User: The target is a cyclase/dehydrase from Chthoniobacter.

Target sequence: MNLDSQYSFKSVGASIVVSARVEEVYTHWVHVEEFPHFMGAVREIRNMEDNRFYWRVERHGKEYESELQIVLRIPNRRMAWRTISGAESSGVVGFDPLAGDKTRVSFKMKYVPGAGWEDAEELLKRVTARLENFKTYVESISALKSEARK

Starting minibinder sequence: MTAKEQAVIALNEQLEANGIDYTLIADDLTLTDYRDSPDGYTEDTYKHEFTDGNGDDFLITLNIYNFDTGEVKWLAPIEDEDDSLIAYVYN

Predicted complex (target, then binder):
């Protein structure tokens, strides 16, 4: 084990390549009201004030509420968050432009198991699925814009 | 106090809080990348890989963003050799 066995947290990370320019990808990601389009468990999400948002999710017949704070927002490059209340988590999302009008989105989070989060394997599957849904969502919007310009 | 000095203080607090037997100094952080963003800021990226006193390997990345407005923001994740996020610090 590379870390002290006394750590009570876990980490999950994944990345994906989206066929859209970084400005478009970042804009869709930071508009939290769009999350229900690619995160089916989200029952409600809304911006509360500068840098904070609320969300409510349903898992296994139960509802969970969380308030998160965006602690860093760097245009077209990086966003970081932490939990204010609810299931404890924190993390970073990075946006890297690639050749051919593509973007790598890198997601990594730290969380405490058993505080409203599933185990690490199940969470990784969920995060991966959410990133794939986000990719599909953004790419579908980008394709429509390209067709409209023709 | 510079953004790099501020970050080193916060990083050392997190290293201690997570049982990582290591003390970081500012000169350990080496500039590895620079980006002039069209969005009104520059990004300096510093990195430092180390093995702590327990024989565990870590990577610290410090990103410093200097905006045209004069605002300075920074973020520094601490990661292990498996790319797990151990902690991050920010201003």
């Amino acid at each position: 084990m590379n870390l002290d066995s006394q750590y009570s947290f876990k980490s999950v990370g994944a990345s994906i390549v989206v066929s859209a320019r970084v400005e478009e990808v970042y804009t869709h990601w930071v508009h939290v009201e769009e999350f229900p389009h690619f995160m089916g468990a989200v029952r409600e999400i809304r911006n509360m004030e500068d840098n904070r948002f609320y969300w409510r999710v349903e898992r296994h017949g139960k509802e969970y509420e969380s308030e998160l704070q965006i602690v860093l927002r760097i245009p077209n490059r990086r966003m970081a968050w932490r939990t204010i209340s609810g299931a404890e988590s924190s993390g970073v999302v990075g946006f890297d432009p690639l050749a051919g009008d593509k973007t790598r989105v890198s997601f990594k989070m730290k969380y405490v198991p058993g505080a409203g989060w599933e185990d690490a394997e199940e969470l990784l599957k969920r995060v991966t699925a959410r990133l794939e849904n986000f990719k599909t969502y953004v790419e579908s919007i980008s394709a429509l814009k390209s067709e409209a310009r023709k | 106090m510079t953004a790099k000095e501020q970050a080193v203080i916060a990083l050392n607090e997190q290293l201690e809080a997570n049982g990582i037997d290591y003390t970081l100094i500012a000169d350990d952080l080496t500039l590895t990348d620079y980006r002039d963003s069209p969005d009104g800021y520059t990004e300096d990226t510093y990195k430092h890989e180390f093995t702590d006193g327990n024989g565990d390997d870590f990577l610290i990345t410090l990103n410093i963003y200097n905006f045209d407005t004069g605002e300075v923001k920074w973020l520094a994740p601490i990661e292990d050799e498996d790319d797990s996020l151990i902690a991050y610090v920010y201003n």

Reply: The structures and binding effects described here are computed, not measured, and may be mistaken.

User: What happens if the binder's Asp39 goes to Tyr?

Reply: Asp39, in a loop, rests against the target's Pro75 and hydrogen-bonds to Asn76. The substitution is predicted to improve binding, and this design becomes the baseline. Tyrosine lies against the target's Asn76 and Glu23 and hydrogen-bonds to the latter. Its longer reach probably helps, as may removing a negative charge near that glutamate.

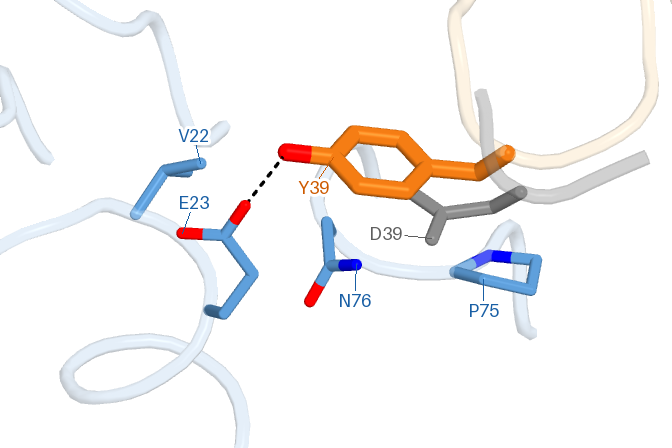
Asp39 to Tyr, with the old side chain in gray, the new one in orange, and the target's Val22, Glu23, Pro75 and Asn76 in blue. Each close-up shows one of several predicted models, with close polar atoms joined by dashes; some don't hold up in repeat predictions, and the text doesn't count them.

User: What about Lys73 to Ala in the binder?

Reply: Lys73, on strand 4, leans on the target's Leu72. Alanine is expected to reduce affinity, so lysine stays. The methyl group only grazes the target's Leu72 and Ile74, suggesting that lysine's long hydrocarbon stem provides useful cover for this nonpolar patch.

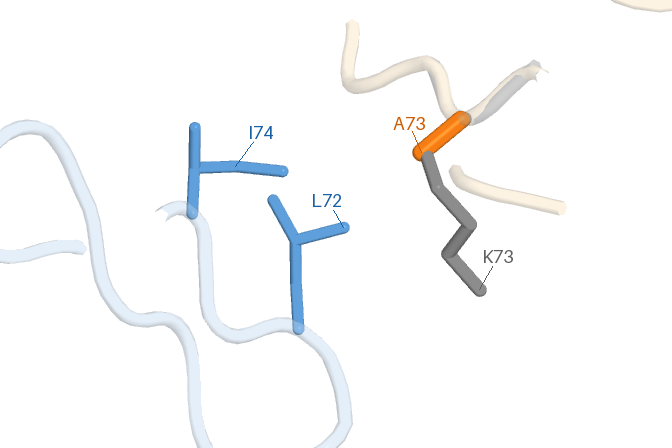
Lys73 to Ala, near the target's Leu72 and Ile74.

User: And the binder's Gly19 to Trp?

Reply: Gly19 sits in a loop without lasting target contact. Predicted binding is essentially unchanged, and the baseline stands. Tryptophan reaches the target's Met1, but a chain end is often mobile and may offer little support.

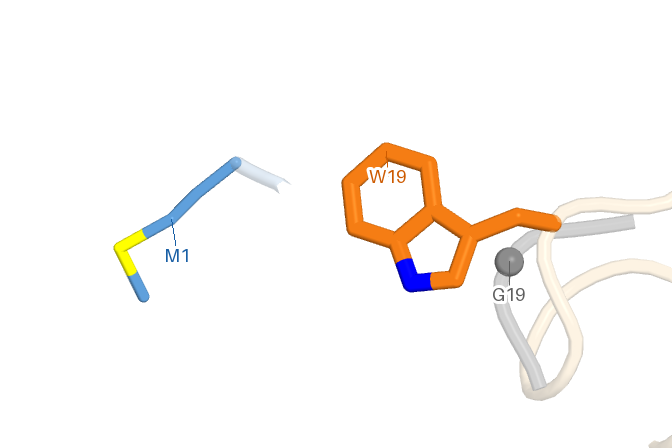
Gly19 to Trp, with the target's Met1.

User: Does Asn54 to Asp in the binder matter?

Reply: Asn54 is another loop residue with no regular partner on the target. Affinity is expected to stay about level, so asparagine remains. Aspartate finds no partner either, which probably explains why the added charge matters so little.

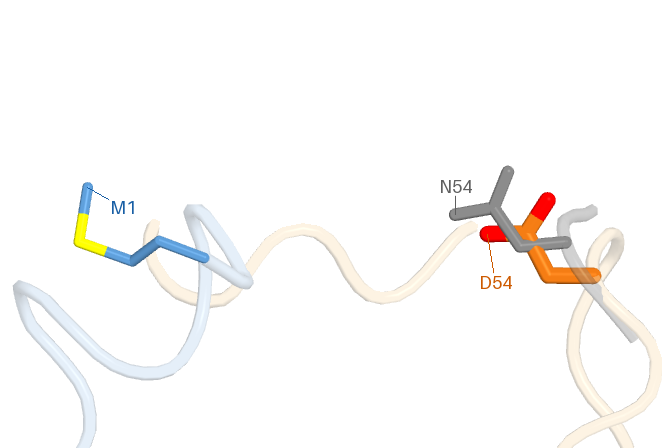
Asn54 to Asp, with the target's Met1.

User: How does the binder's Arg35 to Ala fare?

Reply: Arg35, on strand 1, forms a salt bridge with the target's Asp96 but also sits close to the positive Arg77. Alanine is predicted to improve binding and joins Tyr39 in the baseline. It makes no persistent contact itself, while the binder's Asp83 gains a salt bridge to the target's Lys108. Relieving repulsion between the arginines plausibly outweighs losing the Asp96 pairing.

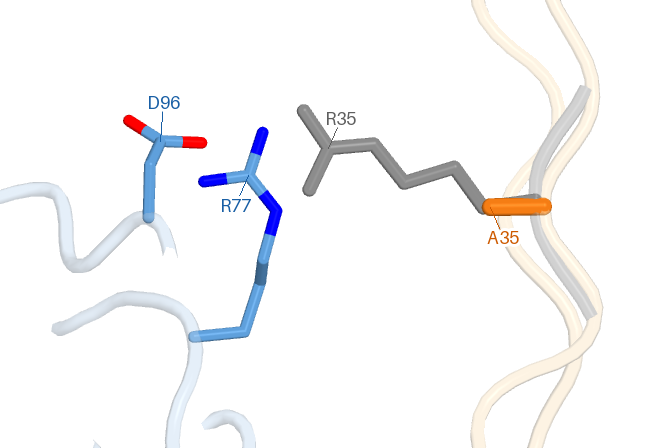
Arg35 to Ala, with the target's Arg77 and Asp96.

User: What does Glu43 to Gln do to the binder?

Reply: Glu43, on strand 2, forms salt bridges with the target's Arg77 and Arg78. The substitution is expected to reduce affinity sharply and is dropped. The variant cannot be placed reliably on the target, so its contacts are unknown. Glutamine keeps the shape but loses the charge, which points to charge as the important feature.

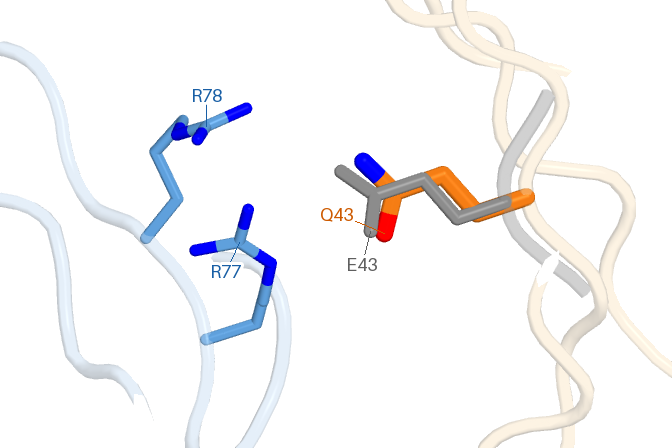
Glu43 to Gln, with the variant laid onto the baseline's pose beside the target's Arg77 and Arg78.

User: Suppose the binder's Phe67 goes to Leu.

Reply: Phe67, on strand 3, covers the target's Ile74 and Pro75. Leucine is predicted to impair binding severely, so phenylalanine is kept. The smaller side chain just brushes Ile74. The binder's Tyr41 also loses its hold on the target's Pro75, including the backbone hydrogen bond, and shifts toward Arg77. The phenyl ring thus seems both to cover the patch and to position its neighbor.

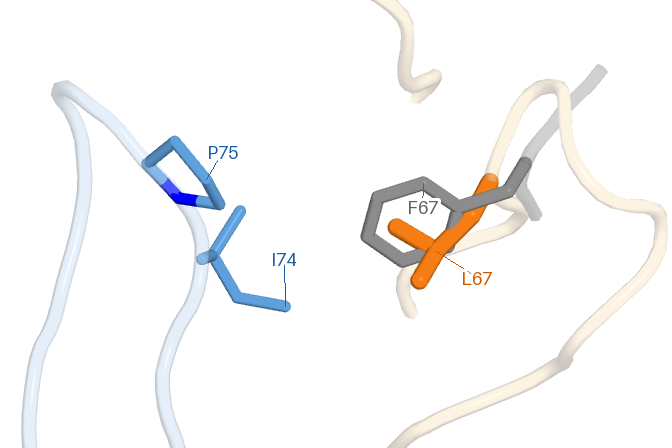
Phe67 to Leu, by the target's Ile74 and Pro75.

User: What comes of the binder's Ile20 to Tyr?

Reply: Ile20 lies in a loop and does not consistently meet the target. No appreciable change in affinity is expected, and the substitution is left out. Tyrosine touches the target's Leu3, while the salt bridge from the binder's Asp83 to the target's Lys108 disappears. Contact near the target's N-terminus again appears to add little.

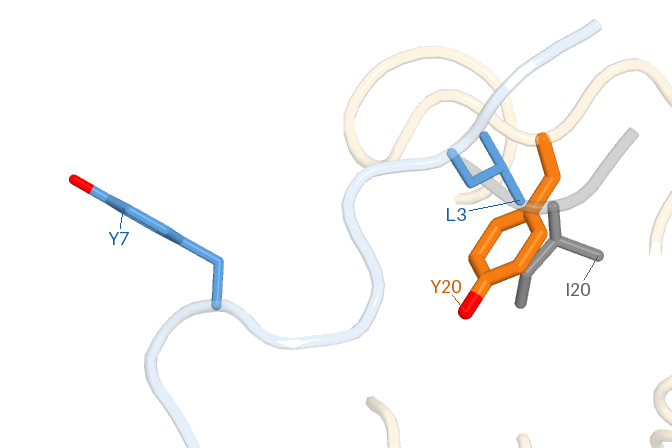
Ile20 to Tyr, with the target's Leu3 and Tyr7.

User: How about Leu75 to Glu in the binder?

Reply: Leu75, on strand 4, nestles against the target's Leu72, Arg78 and Val92. Glutamate is expected to enhance affinity, making this the new baseline. It gives up Val92 but still lies against Leu72 and Arg78, and adds a salt bridge to that arginine. The binder's Glu43 and Tyr65 lose their bonds to Arg78, and its Lys73 slips off the target's Leu72. The likely benefit is a well-placed countercharge that retains some nonpolar contact.

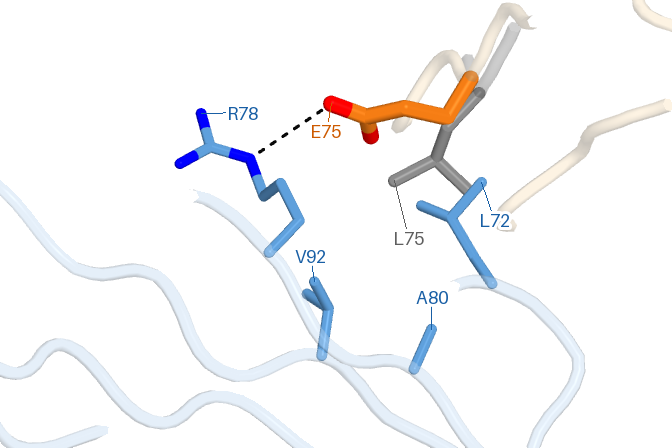
Leu75 to Glu, among the target's Leu72, Arg78, Ala80 and Val92.

User: And if the binder's Tyr65 goes to Gly?

Reply: Tyr65, on strand 3, now rests on the target's Ile74. Glycine is predicted to impair binding greatly and is not adopted. No dependable bound arrangement emerges. Removing the ring probably uncovers Ile74, and a flexible glycine may also destabilize the binder's strand.

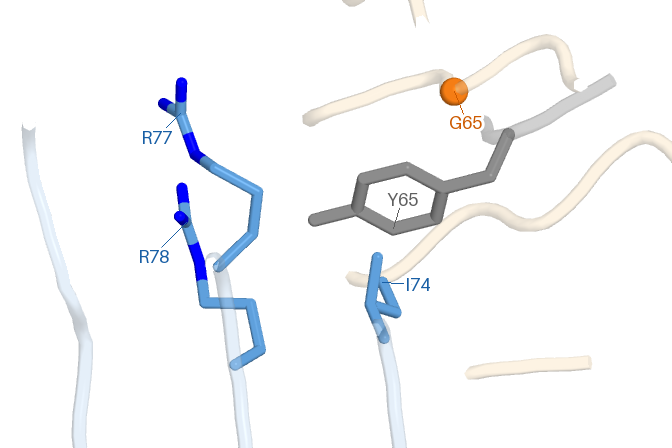
Tyr65 to Gly, with the target's Ile74, Arg77 and Arg78.

User: What is the effect of the binder's Glu75 to Asp?

Reply: Glu75 contacts the target's Leu72 and Arg78, forming a salt bridge with the latter. Binding is predicted to hold about steady, so glutamate stays. Aspartate lies less closely along Arg78 but keeps the salt bridge and the Leu72 contact, and the binder's Tyr65 regains its hydrogen bond to that arginine. Charge appears to matter more than length here.

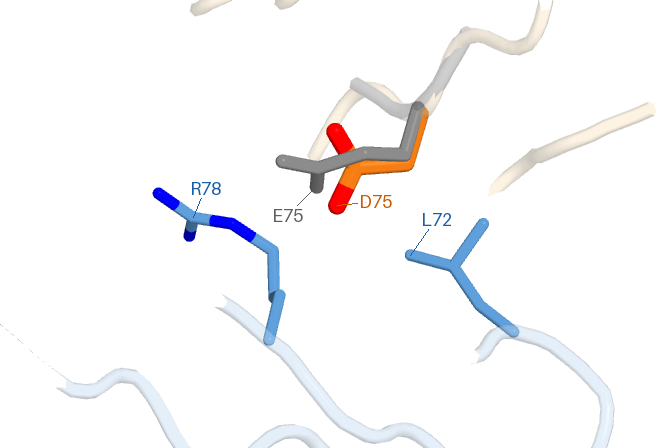
Glu75 to Asp, beside the target's Leu72 and Arg78.

User: What about the binder's Tyr39 to Leu?

Reply: Tyr39 lies against the target's Glu23 and Asn76 and hydrogen-bonds to Glu23. With leucine, the substitution is expected to reduce affinity, and tyrosine is retained. Leucine touches the target's Pro75 and Asn76 but not Glu23, and the binder's Phe67 loses contact with the target's Ile74. Neither aspartate nor leucine engages Glu23, so tyrosine's reach and hydroxyl probably explain its advantage.

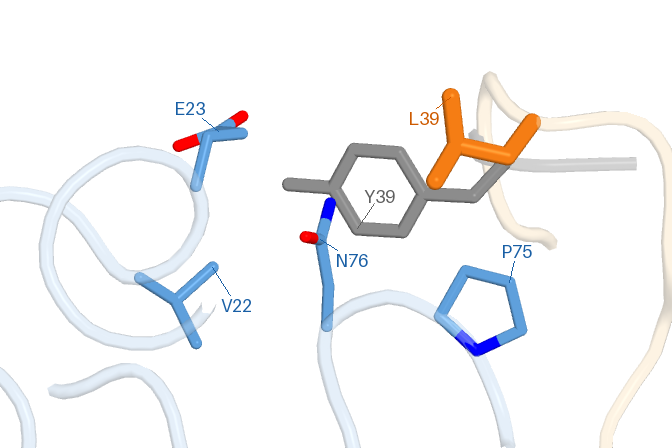
Tyr39 to Leu, with the target's Val22, Glu23, Pro75 and Asn76.

User: How does Tyr90 to Gln in the binder turn out?

Reply: Tyr90, on strand 5, sits against the target's Val71. Expected affinity hardly moves, and the baseline is unchanged. Glutamine maintains the contact, suggesting that an aromatic ring is not required here.

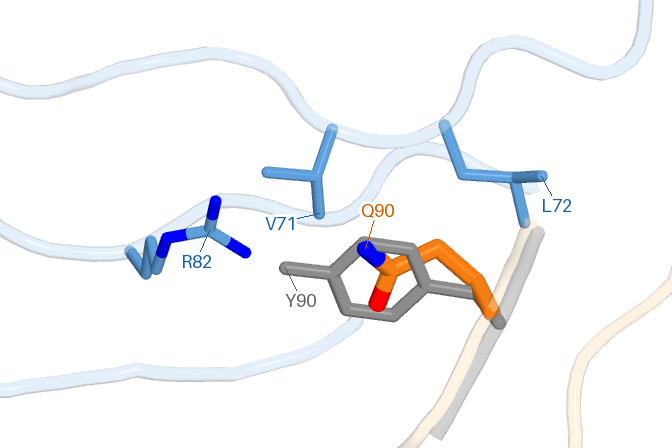
Tyr90 to Gln, near the target's Val71, Leu72 and Arg82.

User: And the binder's Ser84 to Asp?

Reply: Ser84, in a loop, only skims the target's Ser11. The prediction is for much the same binding, so serine remains. Aspartate makes fuller contact with Ser11, and the binder's Asp83 regains its salt bridge to the target's Lys108. That bridge comes and goes among similarly performing designs, so it is probably not decisive.

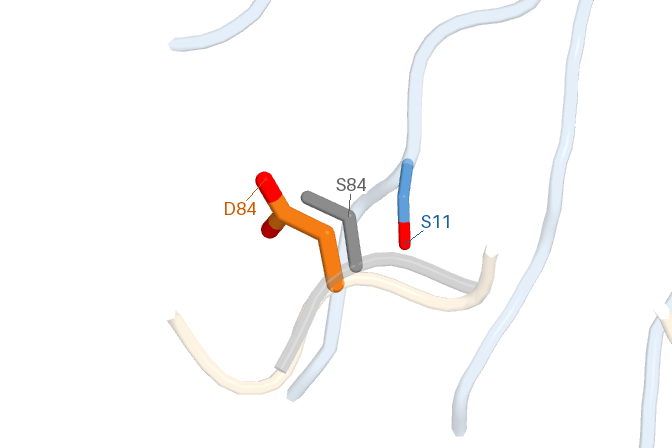
Ser84 to Asp, next to the target's Ser11.

User: What follows from the binder's Tyr41 to Glu?

Reply: Tyr41, on strand 2, lies across the target's Ile74 and Pro75 and hydrogen-bonds to the Pro75 backbone. Glutamate is expected to reduce affinity drastically, so tyrosine stays. The new residue makes no lasting contact and the binder shifts: its Phe67 leaves that patch, while its Tyr88 and Tyr90 meet the target's Leu72. A carboxylate seems a poor match for this nonpolar surface, and it cannot donate a hydrogen bond to a backbone carbonyl.

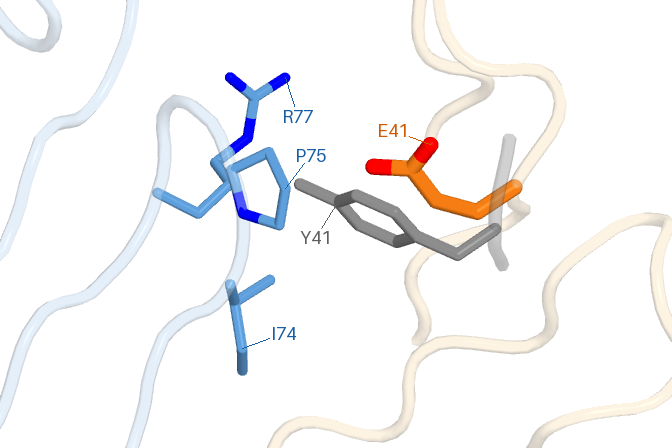
Tyr41 to Glu, with the target's Ile74, Pro75 and Arg77.

User: What does the binder's Glu43 to Asp do?

Reply: In the current baseline, Glu43 lies along the target's Arg77 and forms a salt bridge with it. Predicted binding is about the same, and glutamate is kept. Aspartate preserves the salt bridge despite its shorter reach. Together with the glutamine result, this suggests that the negative charge is what counts.

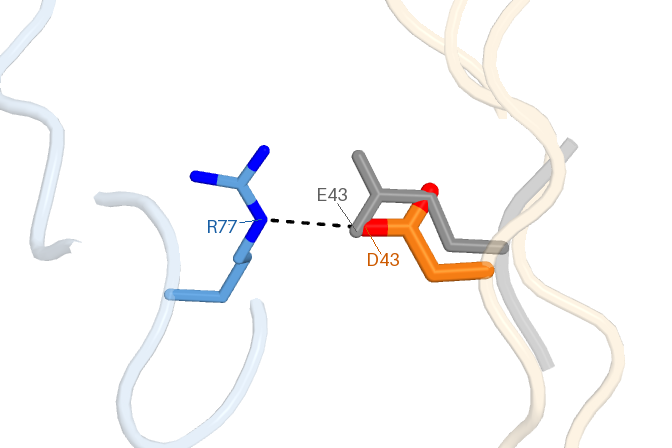
Glu43 to Asp, beside the target's Arg77.

User: How about Trp74 to Leu in the binder?

Reply: Trp74, on strand 4, has no sustained contact with the target. Affinity is expected to be little affected, and the baseline stands. Leucine makes only glancing contact with the target's Leu72. Side chains alternate along a strand, so this one probably points mostly away from the interface.

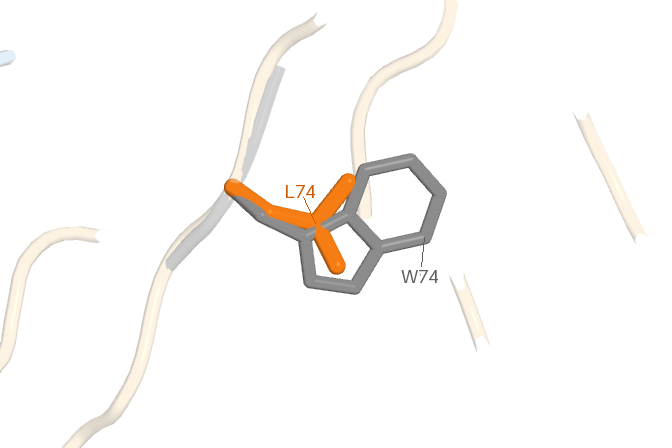
Trp74 to Leu, with no target residue close enough to be drawn.

User: And the binder's Glu43 to Gly?

Reply: Glu43 supplies the salt bridge to the target's Arg77 and rests against its side chain. Glycine is predicted to impair binding heavily and is not carried forward. The position loses its hold on the target, and the binder's Ile86 loses contact with the target's Phe9. Backbone flexibility may contribute, but missing charge is the explanation that also fits glutamine and aspartate.

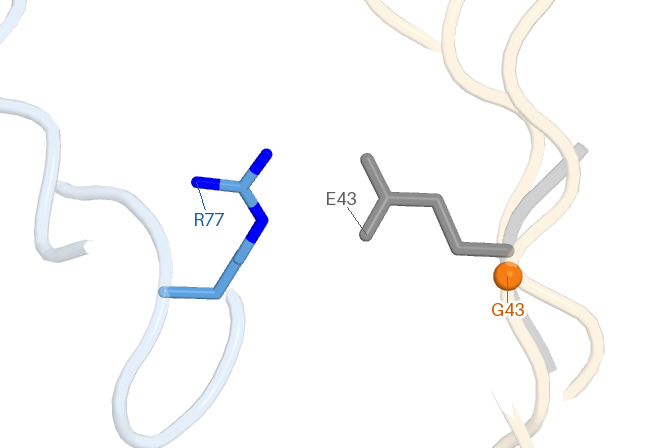
Glu43 to Gly, with the target's Arg77.

User: Which design is best overall, and what does this target want?

Reply: The best design combines Arg35 to Ala, Asp39 to Tyr and Leu75 to Glu. It is predicted to bind far better than the starting design, with a confidently modelled interface.

Final sequence: MTAKEQAVIALNEQLEANGIDYTLIADDLTLTDYADSPYGYTEDTYKHEFTDGNGDDFLITLNIYNFDTGEVKWEAPIEDEDDSLIAYVYN

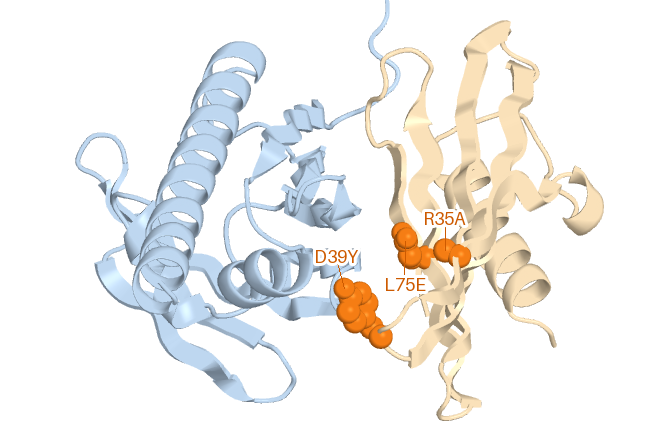
The final complex, with the target in pale blue, the binder in pale orange and the side chains that differ from the start as orange spheres.

The predictions favor aromatic cover for the target's Ile74 and Pro75, supplied by the binder's Tyr41, Tyr65 and Phe67, with Tyr41 also bonding to the Pro75 backbone. A long side chain at binder position 73 adds to this cover, and tyrosine at 39 reaches the target's Glu23. They also favor acidic residues at binder positions 43 and 75, facing the target's Arg77 and Arg78 respectively, and either glutamate or aspartate serves.

The binder's Glu79, Asp83, Leu85, Ile86 and Tyr88 extend the modelled interface to target residues including Phe9, Ser11, Val92 and Lys108 through Lys110, though no substitution tests their importance. The changes tried at binder positions 19, 20, 54, 74, 84 and 90 make little predicted difference. The predictions argue against placing a positive charge near the target's Arg77, neutralizing binder position 43, shortening its Lys73, or trading its aromatic rings at 39, 41, 65 and 67 for smaller or acidic side chains.